The target is a DUF371 domain-containing protein from Methanomicrobiales.

Target sequence: MKNLPCERLICYGHSNVRALHRSTFEITKEESLTSSGTCIIAIQADKGICELDSKFRTALASDSALLVTTLTAGTESCTIKARGSSRLILNHPTDLVWRRSSYIDSRTIAIHADNTAETLPRNLVAALVKEEKMTVDMKIFTIPEEERSSVPQIQAFFHNFV

Starting binder: NIKEEFIRLMQKIASEGKFDKYAQEFFKLGEEAKDKSREFSDLLEELVIGSEQGEKDKIEKQAEKIYNFLFEKMGSEKLQKELEKLMKKVLEQ

Structure prediction before any mutation:
């Protein structure tokens, strides 16, 4: 296995976390959250996208990149698989958004994610509502070209890896 | 009027397939609108993804929703200034 770029964020839940958004989840450096921000699962992140390691961002900005994200709060954890893209901008100062769709803006860190705010385990969400500290561990793998056709195919490839 | 100009601009960007080219300008609009609920981001995603999937006949209605959101958050004067910046950028080639 190649030594691939990794990154780590520290962030915190909030009592207004609802995690009901059907197409994304978001982590932000912002210090407040209202209940209407249903995509935001954690705040007070210690880094925005533009502050991520330059080698990590370069590796993520590739059509061959698989981003594996592990969210850990207290005893609860969840692993999300998503794709990088050569179209990623990766310059947002405060927000990081994982998207189920292929939509890319300055806030987008990954596309074709296999989870959104509403699909995250409810025990993890409950920990975040209690304002637990969350670690966000990210690793980038290179997907062989013949396996880049879909997210379900990617999930099967990496199922035993996480 | 400015609403109609905005709608035509979104239709132009969509017909050219160039939403990605103006991502920074759209980011700045979101910041000016203080998009804390991420409603602008959702509306813009719907417009862009729909456009890419051949739903171009719905662009007018989607652009109108975006305009109304921006107007509600910024008012006419600030919105006009921000839209003039965007139009200048798009029309400069």
């Amino acid at each position: 296995m190649k030594n691939l770029p990794c990154e780590r964020l520290i962030c915190y839940g909030h009592s207004n976390v609802r995690a009901l958004h059907r197409s994304t989840f978001e982590i932000t450096k912002e210090e407040s959250l209202t209940s209407s921000g249903t995509c935001i699962i954690a705040i007070q992140a210690d880094k925005g996208i533009c502050e991520l390691d330059s080698k990590f961002r370069t590796a993520l900005a590739s059509d061959s990149a698989l981003l594996v994200t592990t969210l850990t709060a207290g005893t609860e954890s969840c692993t999300i698989k998503a794709r990088g893209s050569s179209r990623l901008i990766l310059n947002h100062p405060t927000d990081l958004v994982w998207r189920r769709s292929s939509y890319i803006d300055s806030r987008t860190i990954a596309i074709h994610a296999d989870n959104t705010a509403e699909t995250l385990p409810r025990n993890l969400v409950a920990a975040l509502v209690k304002e637990e500290k969350m670690t966000v561990d990210m690793k980038i793998f290179t997907i062989p070209e013949e396996e880049r056709s879909s997210v379900p195919q990617i999930q099967a490839f990496f199922h035993n890896f996480v | 009027n400015i609403k109609e100009e905005f709608i035509r601009l979104m239709q132009k960007i969509a017909s050219e397939g160039k939403f990605d080219k103006y991502a920074q300008e759209f980011f700045k609009l979101g910041e000016e609108a203080k998009d804390k609920s991420r409603e602008f981001s959702d509306l813009l995603e719907e417009l862009v993804i729909g456009s890419e999937q051949g739903e171009k006949d719905k662009i007018e209605k989607q652009a109108e929703k975006i305009y109304n959101f921006l107007f509600e958050k910024m008012g006419s004067e600030k919105l006009q200034k921000e839209l003039e910046k965007l139009m200048k950028k798009v029309l400069e080639q």

All structures here are predictions, as is every verdict on whether an edit strengthens, weakens or preserves binding; nothing is measured.

Binder Leu44, in helix 3, grazes target Tyr103. What does shortening it with L44V do?

Result: The variant ranks worse and is dropped. Val44 packs against Tyr103, but the binder shifts, and its Ile49 leaves that ring while its Ser37 leaves target Ser36. These losses may outweigh the gain.

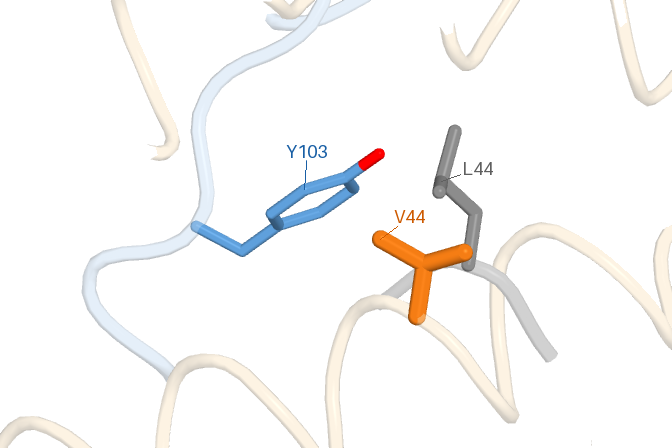
L44V beside target Tyr103, with the old side chain gray, the new one orange and the target blue. The close-ups each come from a single predicted structure, whose polar contacts are dashed; the text goes by what most predictions agree on, which may be fewer bonds.

Binder loop residue Arg38 forms salt bridges with target Glu26, Glu30 and Asp95. How does R38K, which keeps the charge, compare?

Result: It ranks far worse, with no reliable binding pose, and the starting design stays. Arginine's broad guanidinium group can probably span this acidic cluster in a way lysine's amine cannot.

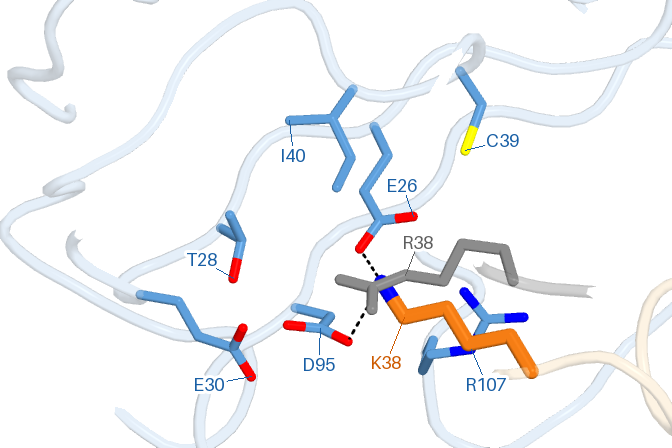
R38K with target Glu26, Glu30 and Asp95.

Binder Ala23, in helix 2, brushes target Ile89 and Ser106, while Ser15 and Ser51 make no lasting contact. What follows from S15G, A23S and S51A?

Result: This variant ranks better and becomes the current lead. The new Ser23 hydroxyl hydrogen-bonds to the backbone of target Ile104, and a shifted pose brings binder Phe19 against target Tyr103. Both may help, though no edit can be credited separately.

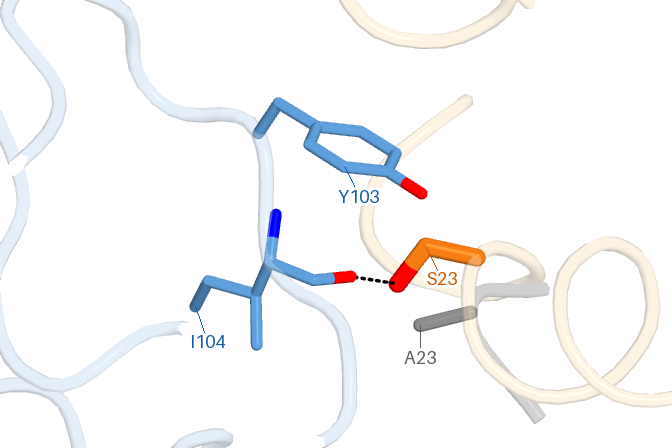
A23S near target Tyr103 and Ile104, with the old binder overlaid on the new pose.

Binder Phe19, in helix 2, now rests on target Tyr103, and Arg38 still bridges the acidic cluster. How do F19W and R38Y fare?

Result: The pair ranks far worse and is discarded, with no dependable pose. Tyrosine's lack of positive charge is a likely cause, though the larger tryptophan may contribute.

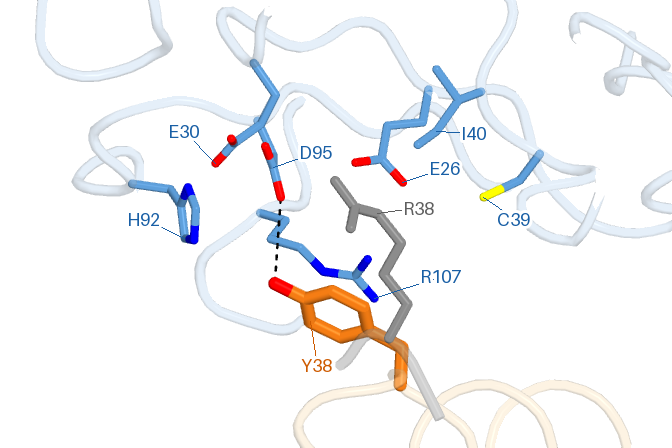
R38Y with target Glu26, Glu30 and Asp95.

Binder Gln24, in helix 2, lies against target Ile89. Glu45, in helix 3, forms a salt bridge with target Arg99 and hydrogen bonds with target Ser23 and Ser101. What about Q24R with E45S?

Result: No convincing pose emerges, and the variant ranks far worse than the current lead, which stays. Serine cannot replace the charge pairing with Arg99, although Arg24 could share the blame.

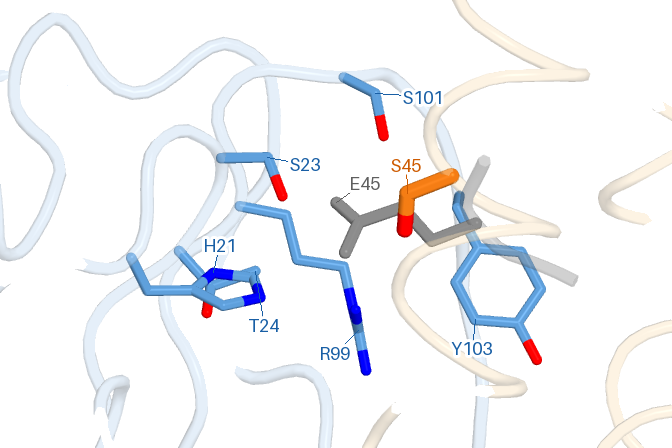
E45S with target Ser23, Arg99 and Ser101.

Binder Arg38 and Glu45 each meet opposite charges on the target. What happens when R38H and E45Y put rings there?

Result: The design ranks far worse, cannot be placed with confidence and is set aside. Histidine is mostly neutral and tyrosine uncharged, so both charge pairings are probably lost.

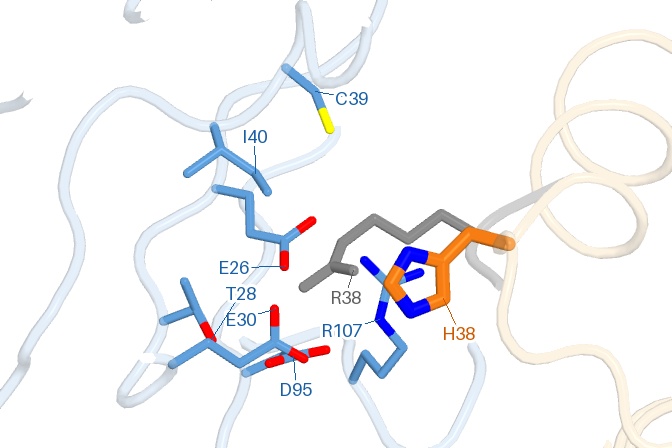
R38H, overlaid on the earlier pose, with target Glu26, Glu30 and Asp95.

Binder Leu44 packs on target Tyr103, next to Glu45 and its bridge to target Arg99. Where do L44F and E45G rank?

Result: They rank worse and are not kept. The binder shifts, with Phe44 still on Tyr103 and Gly45 only skimming target His21 and Ser23. Docking is evidently possible without the acid, but losing its bonds plausibly costs something.

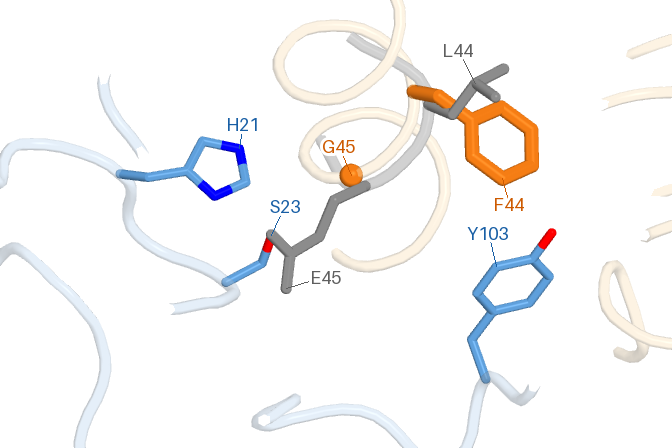
E45G and L44F near target His21, Ser23 and Tyr103, with the old binder overlaid on the new pose.

Binder Ser41, in helix 3, hydrogen-bonds to target Arg107, a turn away from Glu45 and its partner, target Arg99. What is the effect of S41N with E45R?

Result: With no credible pose, this variant ranks far worse and is dropped. Arg45 would face another arginine, making repulsion a likely reason.

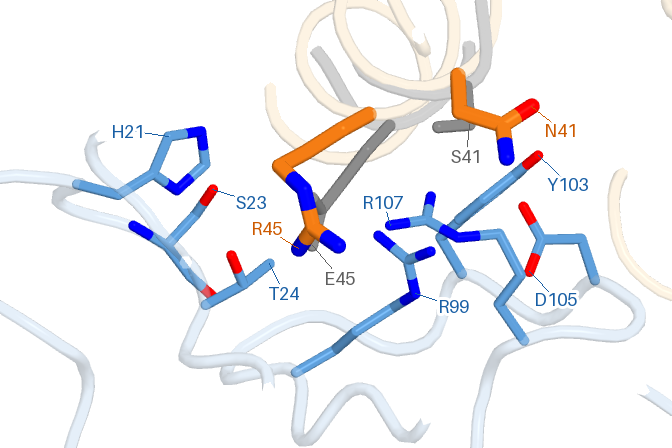
E45R and S41N, overlaid on the earlier pose, with target Arg99 and Arg107.

Binder Phe27, in helix 2, packs against target Asp105 and Ser106, while Asp42, in helix 3, grazes target His21. What do F27H and D42K bring?

Result: The current lead stays, as the variant ranks far worse and its placement is uncertain. Lys42 may bring positive charge too near target Arg99, but the edits cannot be separated.

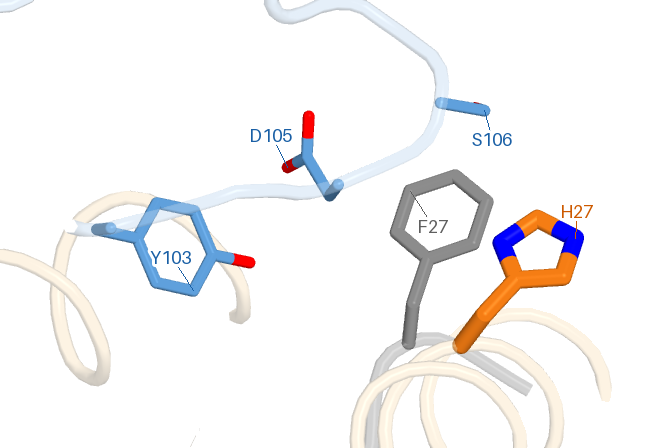
F27H, overlaid on the earlier pose, with target Asp105 and Ser106.

D42N neutralizes the binder residue near target His21, and E45D shortens the acid paired with target Arg99. How does this combination do?

Result: It ranks better and takes over as the current lead. Asp45 keeps the salt bridge and the hydrogen bond to target Ser101, while Asn42 makes only light contacts. Binder Ser41 gains hydrogen bonds to target Arg99 and Asp105, suggesting a closer polar fit.

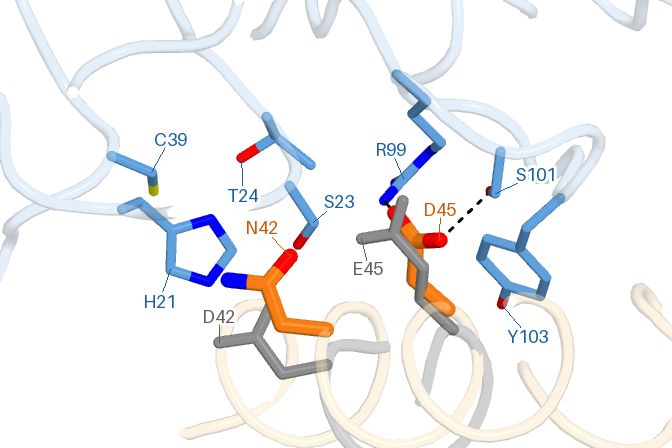
E45D and D42N with target His21, Arg99 and Ser101.

Binder Lys56, in helix 4, has no lasting contact with the target. Does reversing its charge with K56E matter?

Result: The variant ranks far better and is now the current lead. Glu56 makes no lasting contact either, but the pose shifts, bringing binder Asp20 against target Tyr103 and Ile104. The contacts do not explain why; a longer-range charge effect is possible.

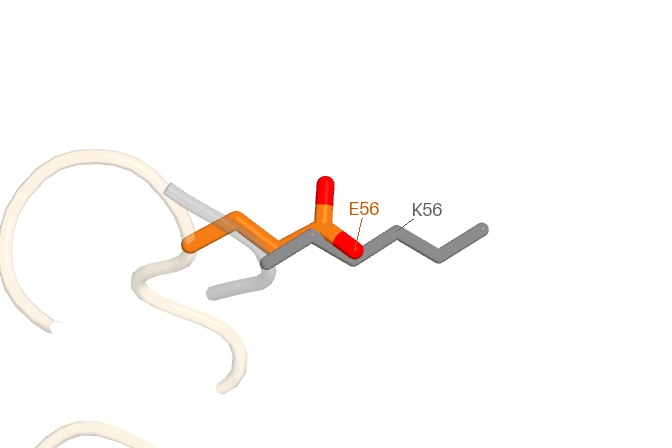
K56E, with no target residue close enough to draw.

Binder Asp45 pairs with target Arg99, and Glu52, further along helix 3, hydrogen-bonds to the side chain and backbone of target Ser102. What comes of D45S and E52R?

Result: They rank far worse, yield no trustworthy pose and are discarded. Removing both acids probably unfastens helix 3 from this target loop.

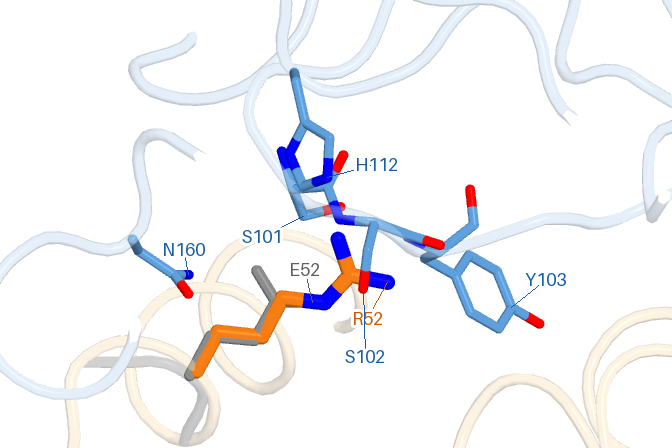
E52R, overlaid on the earlier pose, with target Ser101 and Ser102.

Binder Phe26, in helix 2, packs on target Tyr103; Glu46, in helix 3, hydrogen-bonds to target His21; and loop residue Lys36 has no steady partner. How do F26I, K36G and E46R compare?

Result: Together they rank far worse, leaving the current lead in place. The pose moves, and none of the new residues holds a contact. Reduced packing around Tyr103 and the lost His21 bond are both plausible causes.

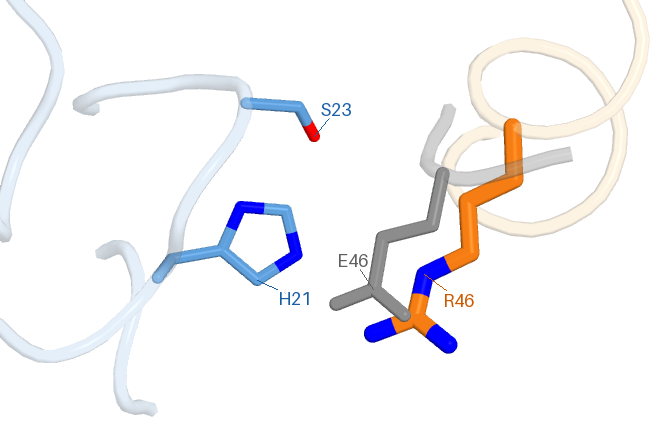
E46R near target His21 and Ser23.

Binder loop residue Ser37 brushes target Ser36 and Gly37, while Asp45 and Glu52 engage target Arg99 and Ser102. What do S37N, D45N and E52A do?

Result: This variant ranks far worse and is dropped, again without a reliable pose. Asparagine has aspartate's shape but not its charge, and alanine's side chain cannot hydrogen-bond, so the missing acids are the likeliest explanation.

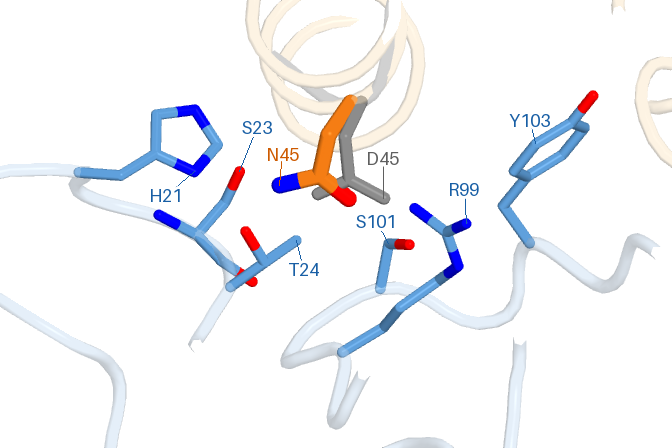
D45N, overlaid on the earlier pose, with target Ser23, Arg99 and Ser101.

Binder Phe27 now only skims target His92 and Ser106, and Gly50, in helix 3, has no steady contact. What happens with F27E and G50Y?

Result: The pair ranks better and becomes the current lead. Glu27 hydrogen-bonds to the side chain and backbone of target Ser106, which may offset the like charge of nearby target Asp105. Tyr50 just reaches target Arg22, and replacing glycine could also steady the helix.

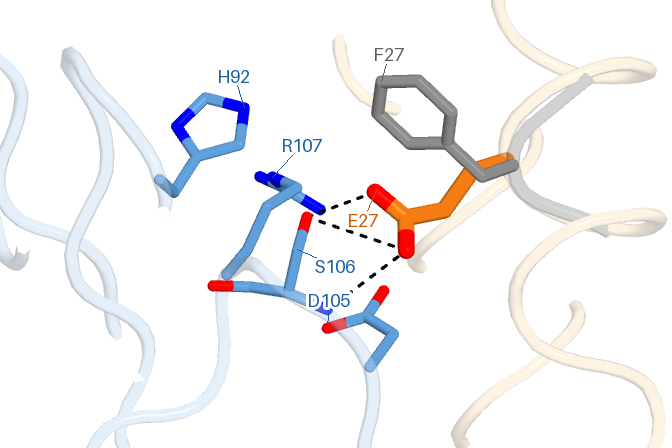
F27E with target Asp105 and Ser106.

Binder Asp20, in helix 2, bonds to target Arg87 and the Ile104 backbone. In helix 3, Glu39 grazes target Ser36 and Glu46 hydrogen-bonds to target His21. How do D20M, E39S and E46V fare?

Result: They rank far worse and are not kept. Met20 packs against Arg87 and Ile104, Val46 meets target Arg22, and Ser39 holds no contact. Nonpolar packing seems a poor substitute for the salt bridge and hydrogen bonds.

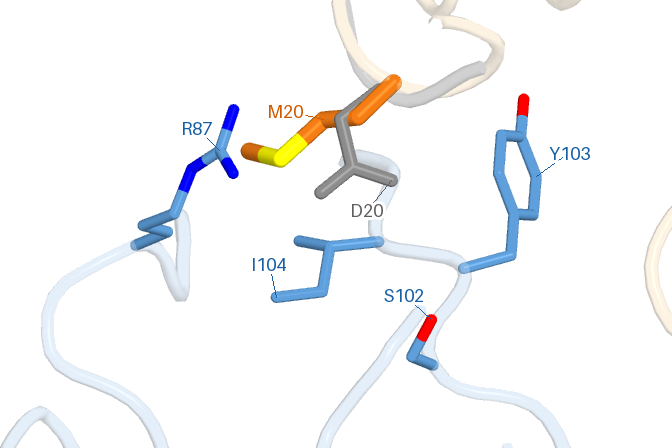
D20M with target Arg87 and Ile104.

Binder Phe19 sits on target Tyr103, and Arg38 pairs with target Glu26, Glu30 and Asp95. What is the outcome of F19L with R38I?

Result: The current lead holds, because this variant ranks far worse. Leu19 still packs on Tyr103, though binder Ser23 and Phe26 leave it. Ile38 touches target Glu26 and Arg107 but forms no salt bridges, probably the main loss.

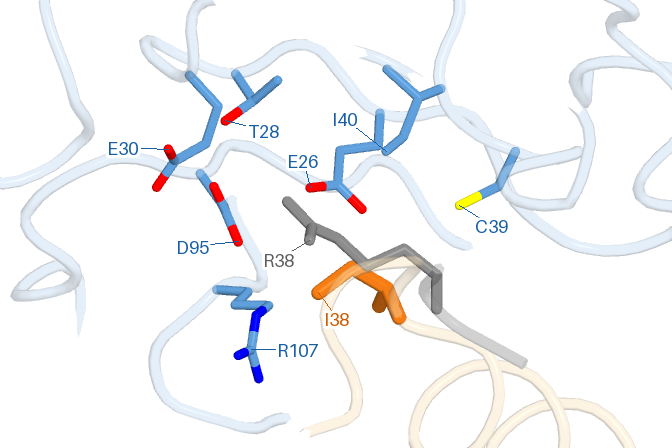
R38I with target Glu26, Glu30, Asp95 and Arg107.

The best design overall carries S15G, A23S, F27E, D42N, E45D, G50Y, S51A and K56E. It ranks far better than the start, and its interface is predicted with confidence.

Final binder: NIKEEFIRLMQKIAGEGKFDKYSQEFEKLGEEAKDKSREFSNLLDELVIYAEQGEEDKIEKQAEKIYNFLFEKMGSEKLQKELEKLMKKVLEQ

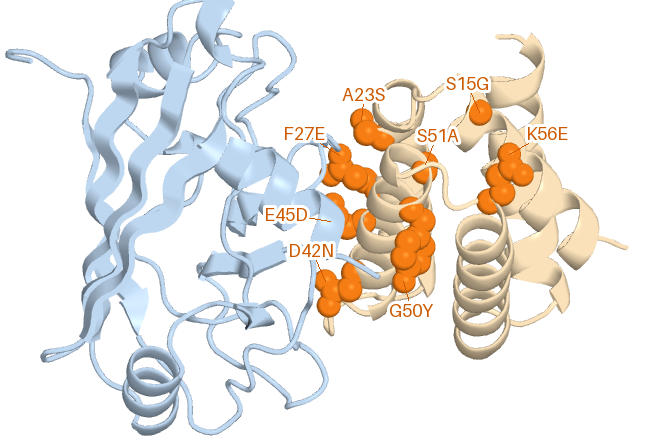
The final complex, with the target pale blue, the binder pale orange and side chains changed from the start as orange spheres.

The predictions favor arginine at binder position 38, facing target Glu26, Glu30 and Asp95; even lysine ranks far worse. They favor an acid at 45 against target Arg99, with aspartate in the best design. Binder Asp20, Glu27, Glu46 and Glu52 add polar bonds to target Arg87, Ser106, His21 and Ser102, respectively, though none was tested alone. Around target Tyr103, the favored arrangement is a hydrophobic patch of binder Phe19, Phe26, Leu44 and Val48, with Ile49 packed nearby. Away from the interface, glutamate is preferred to lysine at 56.

The computed rankings argue against replacing Arg38, shrinking Leu44 to valine, or exchanging the acids at 20, 45, 46 and 52 for neutral or positive side chains.